Nanobody design against a Sphingomonadales DUF3489 domain-containing protein

Target sequence: MTDTTTVEAVPKEKRQTKASKVEALLARNAGATLEQMCEATGWQAHTCRAFMSGLRKKGREIVRETGKAGQSNYRFGAVKAATKAS

Starting nanobody, numbered sequentially along the chain: QVQLQESGGGLVQAGGSLRLSCAASGSTSSILRSGWYRQAPGKLRELVAAIDDRGITEYADSVKGRFTISRDNAKNTVYLQMNSLKAEDTAVYYCNALIREGDELNLYWGQGTQVTVSS

Structure prediction before any mutation:
Amino acid sequence: MTDTTTVEAVPKEKRQTKASKVEALLARNAGATLEQMCEATGWQAHTCRAFMSGLRKKGREIVRETGKAGQSNYRFGAVKAATKAS
Amino acid sequence: QVQLQESGGGLVQAGGSLRLSCAASGSTSSILRSGWYRQAPGKLRELVAAIDDRGITEYADSVKGRFTISRDNAKNTVYLQMNSLKAEDTAVYYCNALIREGDELNLYWGQGTQVTVSS
């Protein structure tokens, strides 16, 4: 029996916190709805909103857009025009 | 709550010109970027032109040299001058505006105006 219990700390493999899951969703071109963020994290809606507010205070810009069904979609955005790769 | 209203669409012959307007109303705090997009039947909405709060513009390759975006900050209105129109320009044209409201950044869309270019 080994005393080494390193399963929870796997240094070579990427781990994804709940915070990093939300950031990955916000980084998609399609963004994510609040429901999608909640589903990915297990967070309540107010926790997801508070997390986004914290990102805004750290200087990350999050664009909110209301879709055709009335639900809001969120994504990281910039105020400058998008750069298109040719 | 901001509302955007497009106007100036209609039927025009190929080679003709139209000028679209997009008027913003409501609490129009800081408009950081405005844009024109279009959607033809069965296609995705695509960027046509955009202008930011410094006056920097961007155009789709398909409209460069023919279309010009401009704005009048005193009227909270953005314009799209469309010259040398082609049948391929037929679409519903939508404006949007990216607006900072407090600590939020909100993207608003207009309801669209039809542009039809006949041969």

All structures and binding outcomes here come from computational prediction, and none has been measured.

The first candidate is L32A+R100I. Binder Leu32 in CDR1 rests against target Val79, and Arg100 in CDR3 forms a salt bridge with target Glu61. The pair is computed to be strongly unfavorable. No reliable binding position emerges, perhaps because a hydrophobic contact shrinks and a charge pair disappears together.

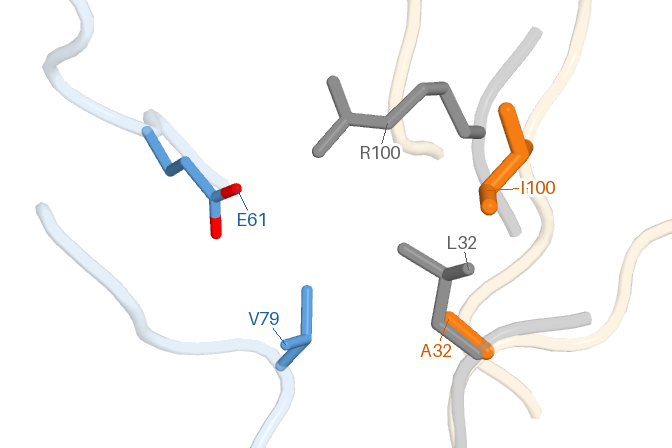
L32A+R100I is overlaid on the parent pose by target Glu61 and Val79, with old side chains gray, new ones orange and target residues blue. Only one of the repeated predictions is pictured each time, with dashes for its possible hydrogen bonds; only those that persist from model to model count as bonds in the text.

L32F+L107Q changes Leu32 along with CDR3 Leu107, which lies against target Glu65 and shares a backbone hydrogen bond with target Arg64. This is computed to be very unfavorable, and the nanobody cannot be placed with confidence. Phenylalanine may be too bulky, or glutamine too polar.

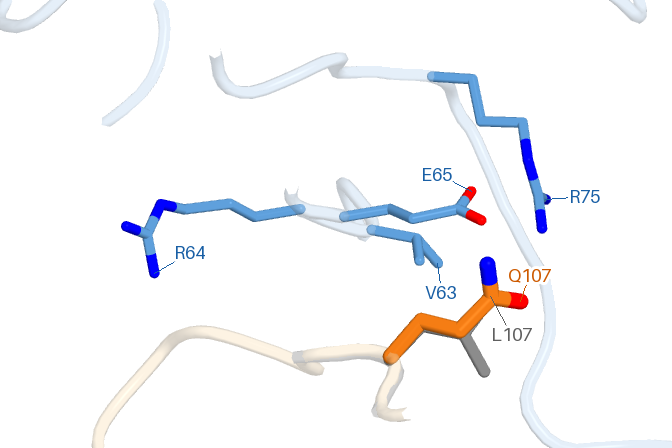
L107Q is overlaid on the parent pose near target Val63, Arg64, Glu65 and Arg75.

N106Q+L107I alters Leu107 and its neighbor Asn106, which only grazes target Arg64. Though chemically modest, the mutations are computed to be highly unfavorable. The binding position becomes uncertain; isoleucine's branch close to the backbone might disturb pairing with the target strand.

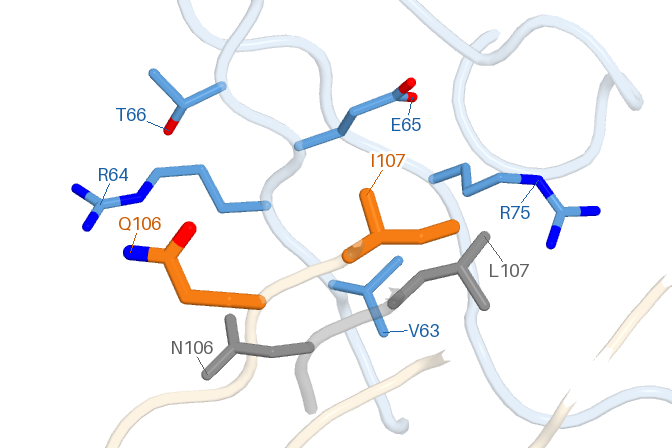
N106Q+L107I is shown with target Val63, Arg64, Glu65 and Arg75.

In E58V+I99V, the residues replaced are CDR2 Glu58, which brushes target Ala81 and Ala82, and CDR3 Ile99, which has no stable target contact. The candidate is computed to be favorable and becomes the parent sequence. Neither valine holds a steady contact, but the nanobody shifts: its Arg33 gains a salt bridge with target Glu61, while its Trp109 stops packing against target Glu65. Any benefit appears indirect.

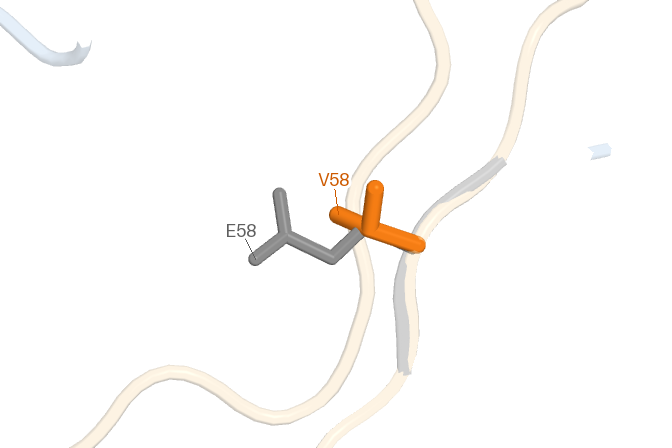
E58V is shown with the earlier binder overlaid on the new pose and no target residue close enough to draw.

R33Y+L105Y replaces that bridging arginine and CDR3 Leu105, which packs against target Glu61 and bonds to the Arg64 backbone. The result is computed to be strongly unfavorable. No dependable pose is found, plausibly because Tyr33 lacks the positive charge or Tyr105 crowds the strand.

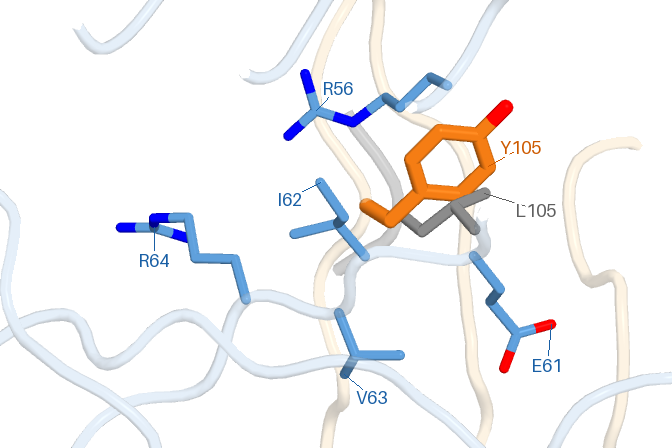
L105Y is overlaid on the parent pose beside target Arg56 and Glu61 to Arg64.

S29Y+D103E changes CDR1 Ser29, which has no lasting target contact, and CDR3 Asp103, at the fringe of target Arg56. Computed to be favorable, it becomes the parent sequence. Tyr29 stays uninvolved, while Glu103 hydrogen bonds to Ser53 in the target helix, probably thanks to its longer reach. In the shifted pose, binder Leu32 packs on target Val79, Arg33 trades Glu61 for the Ala78 backbone, and Asp52 bonds to the Ala81 backbone.

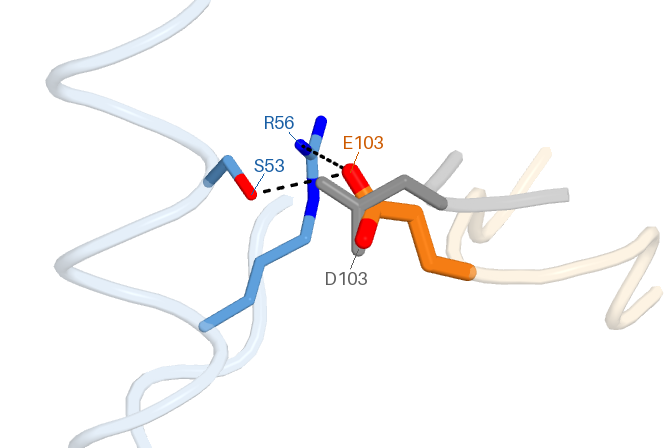
D103E is shown with target Ser53 and Arg56.

D52N+L105I involves CDR2 Asp52, which both bonds to and packs against target Ala81, and Leu105, now lying against target Glu61, Ile62 and Val79. It is computed to be markedly unfavorable. Asn52 merely skims target Thr83, and Ile105 keeps Glu61 and the backbone bond but loses Ile62 and Val79. Binder Leu32 and Arg33 also let go, suggesting a wider loosening.

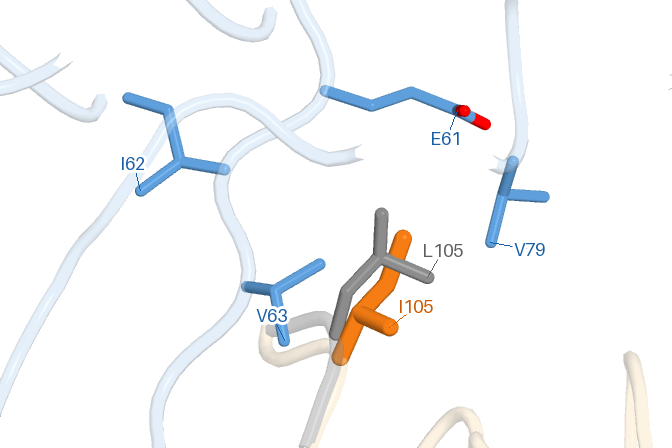
L105I is shown with target Glu61, Ile62, Val63 and Val79.

T57V+L105E pairs a mutation at CDR2 Thr57, which makes no steady contact, with another at the well-packed Leu105. This combination is computed to be very unfavorable and yields no trustworthy pose. A carboxylate would probably be ill suited to hydrophobic neighbors and the target's acidic Glu61.

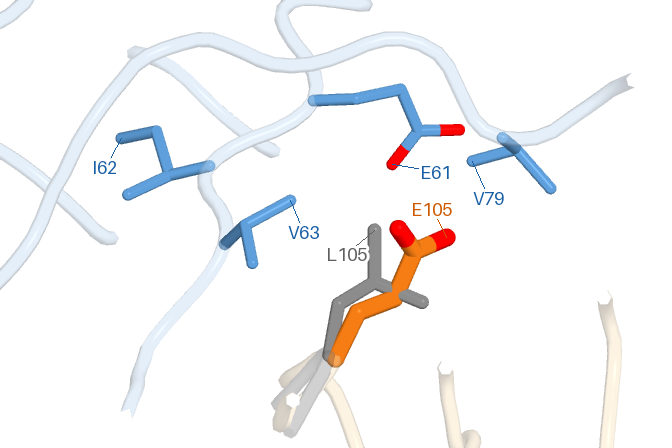
L105E is overlaid on the parent pose by target Glu61, Ile62, Val63 and Val79.

Y59H+N106S replaces CDR2 Tyr59, marginally touching target Lys84, and Asn106, now hydrogen bonded to target Arg64. The outcome is computed to be strongly unfavorable. His59 makes no stable contact, Ser106 keeps the bond, and binder Glu104 gains a salt bridge with Arg64. However, binder Leu32, Arg33 and Asp52 lose their holds on target Val79, Ala78 and Ala81, which may outweigh that gain.

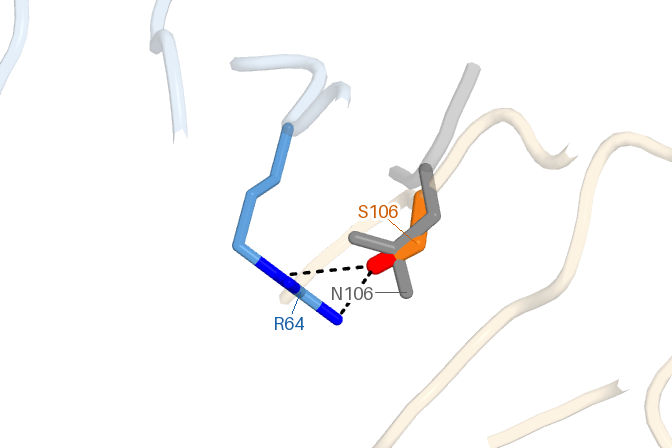
N106S is shown with target Arg64.

D52G+Y59G+L105F removes the side chains near target Ala81 and Lys84 and enlarges the leucine beside Ile62 and Val79. Together the mutations are computed to be highly unfavorable. Neither glycine engages the target, and Phe105 retains only Glu61 and the backbone bond. Binder Arg33 regains Glu61, but Leu32 and Leu98 leave target Val79 and Glu104 loses a salt bridge with target Arg56, likely a poor exchange.

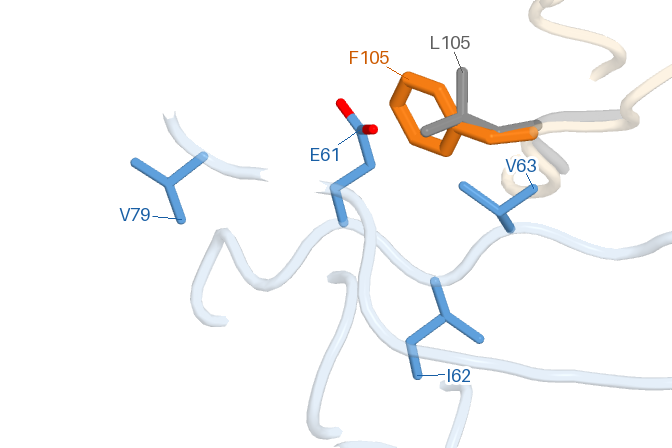
L105F is shown with target Glu61, Ile62, Val63 and Val79.

L98R+E103K puts positive charges in place of CDR3 Leu98, packed against target Val63 and Val79, and Glu103, bonded to target Ser53. It is computed to be very unfavorable, with no convincing placement. Arginine probably suits the valines poorly, and lysine may be repelled by target Arg56.

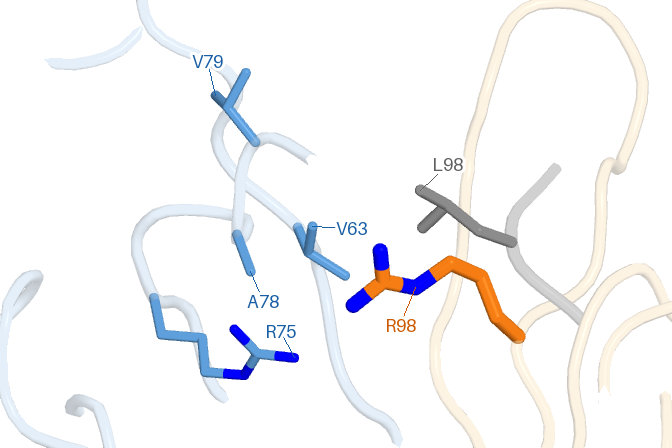
L98R is shown with target Val63, Arg75, Ala78 and Val79.

R33K+I56L+V58K changes Arg33, bonded to the target's Ala78 backbone, and CDR2 Ile56 and Val58, which respectively graze and pack against target Ala81. The set is computed to be unfavorable. None of the new residues keeps a steady contact, and binder Leu32 and Asp52 lose theirs too. Lysine may be unable to reproduce arginine's bonding geometry, although the mutations cannot be separated.

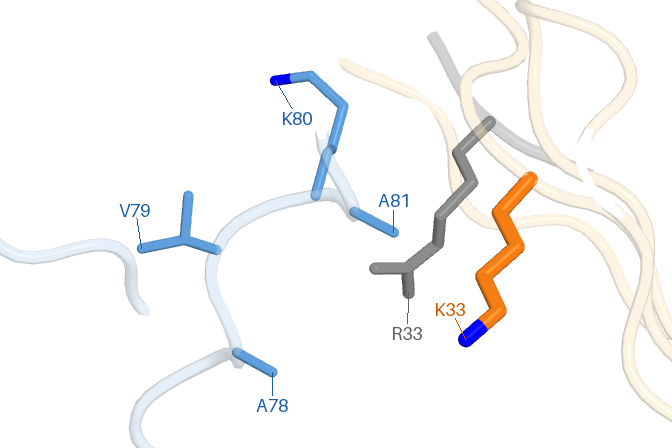
R33K is shown with target Ala78, Val79, Lys80 and Ala81.

Y29S+L32D+N106D restores serine at the noncontacting position 29 and replaces Leu32, on target Val79, and Asn106, bonded to target Arg64. This candidate is computed to be favorable and is carried forward as the parent sequence. Asp106 and binder Glu104 both form salt bridges with Arg64, and Arg33 returns to target Glu61. These pairings seem to outweigh the lost holds on target Ala78, Val79 and Ala81, and Asp32's closeness to the like-charged Glu61.

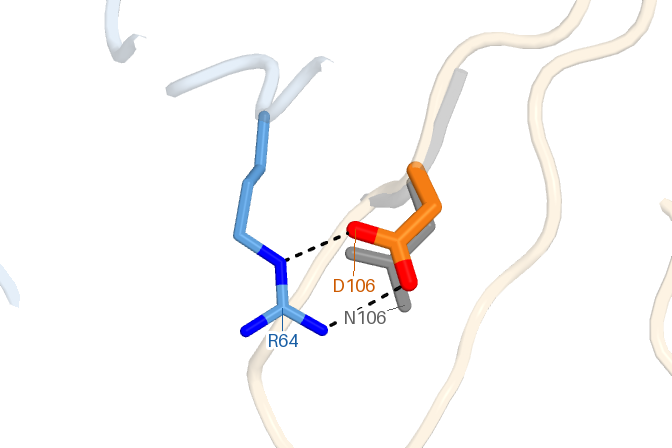
N106D is shown with target Arg64.

D53E+L107V lengthens CDR2 Asp53, which has no stable contact, and shortens Leu107, which spans target Val63 and Glu65. The pair is computed to be unfavorable. Glu53 remains unengaged, and Val107 keeps Val63 and the backbone bond but misses Glu65. That lost packing may matter, even though binder Glu101 and Leu105 gain contacts as the pose moves.

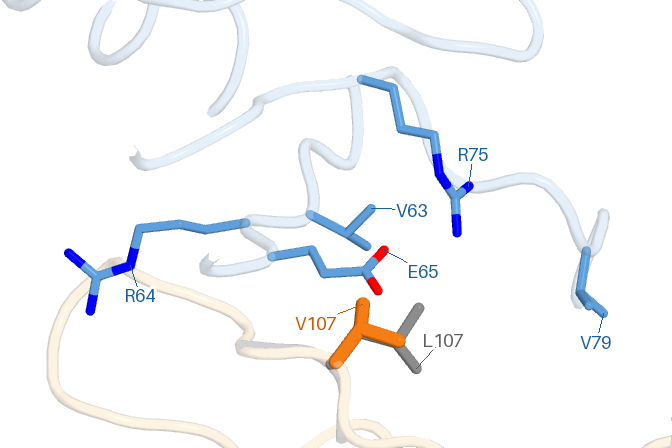
L107V is shown with target Val63, Arg64, Glu65, Arg75 and Val79.

I56V+V99A+E103D trims Ile56, lightly touching target Ala82 and Thr83, the noncontacting Val99, and Glu103, which now engages both target Ser53 and Arg56. Shortening them is computed to be unfavorable. Val56 and Ala99 make no steady contact, and Asp103 only brushes Arg56, again suggesting that this position needs glutamate's length.

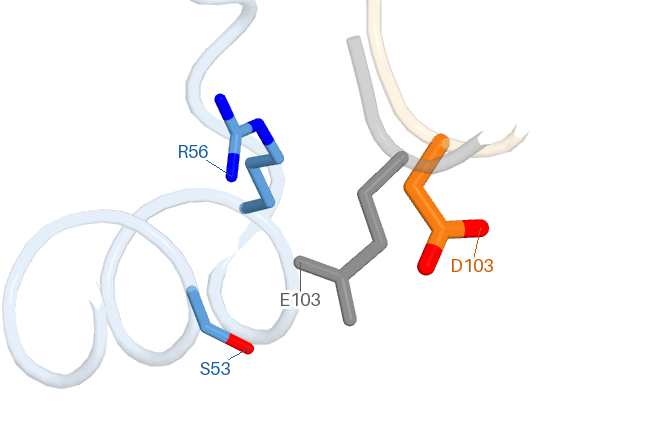
E103D is shown with target Ser53 and Arg56.

D32W+E104W replaces Asp32, near target Glu61, and Glu104, which forms salt bridges with target Arg56 and Arg64. The double mutation is computed to be strongly unfavorable. Trp32 finds no stable partner, while Trp104 packs against target Met52, Arg56, Ile62, Arg64 and Tyr74. This broad packing apparently cannot make up for losing the salt bridges, including that of binder Arg33 with Glu61.

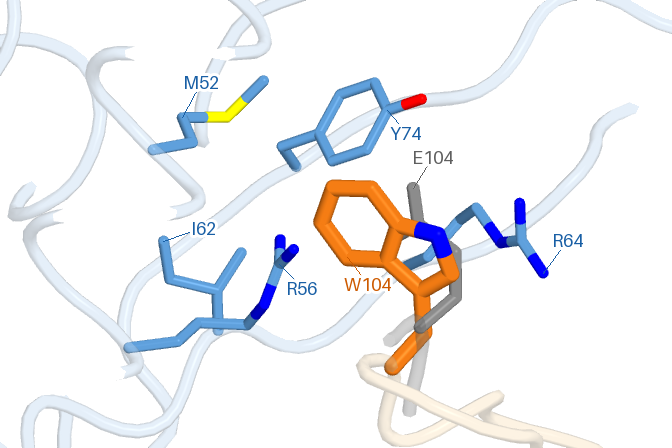
E104W is shown with target Met52, Arg56, Ile62, Arg64 and Tyr74.

The best design overall carries L32D+E58V+I99V+D103E+N106D. It is computed to be far more favorable than the start, with moderate confidence in its interface.

Final sequence: QVQLQESGGGLVQAGGSLRLSCAASGSTSSIDRSGWYRQAPGKLRELVAAIDDRGITVYADSVKGRFTISRDNAKNTVYLQMNSLKAEDTAVYYCNALVREGEELDLYWGQGTQVTVSS

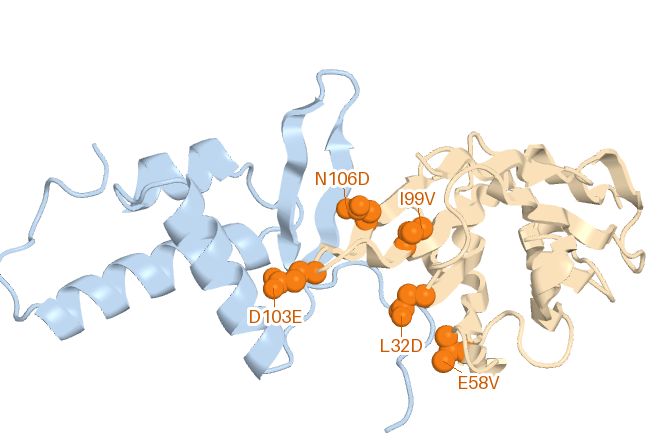
The final complex shows the target in pale blue, the binder in pale orange and the side chains changed from the start as orange spheres.

Against this target, the predictions favor an acidic CDR3 paired with the strand around Arg64. Binder Glu103 reaches target Ser53 and Arg56, Glu104 bridges Arg56 and Arg64, and Asp106 adds to the pairing with Arg64. Binder Leu105 and Leu107 bond to the Arg64 backbone, while Leu98 and Leu107 cover target Val63. Outside CDR3, Arg33 complements target Glu61 and Val58 rests on target Ala82; Asp32 appears tolerated, with no evidence that it helps.

The predictions weigh against shortening or reversing the charge of Glu103, exchanging Glu104 for an aromatic residue, and replacing Arg33 or the leucines at 98, 105 and 107, even with close relatives. Every candidate combines mutations, so these preferences for individual positions remain inferences.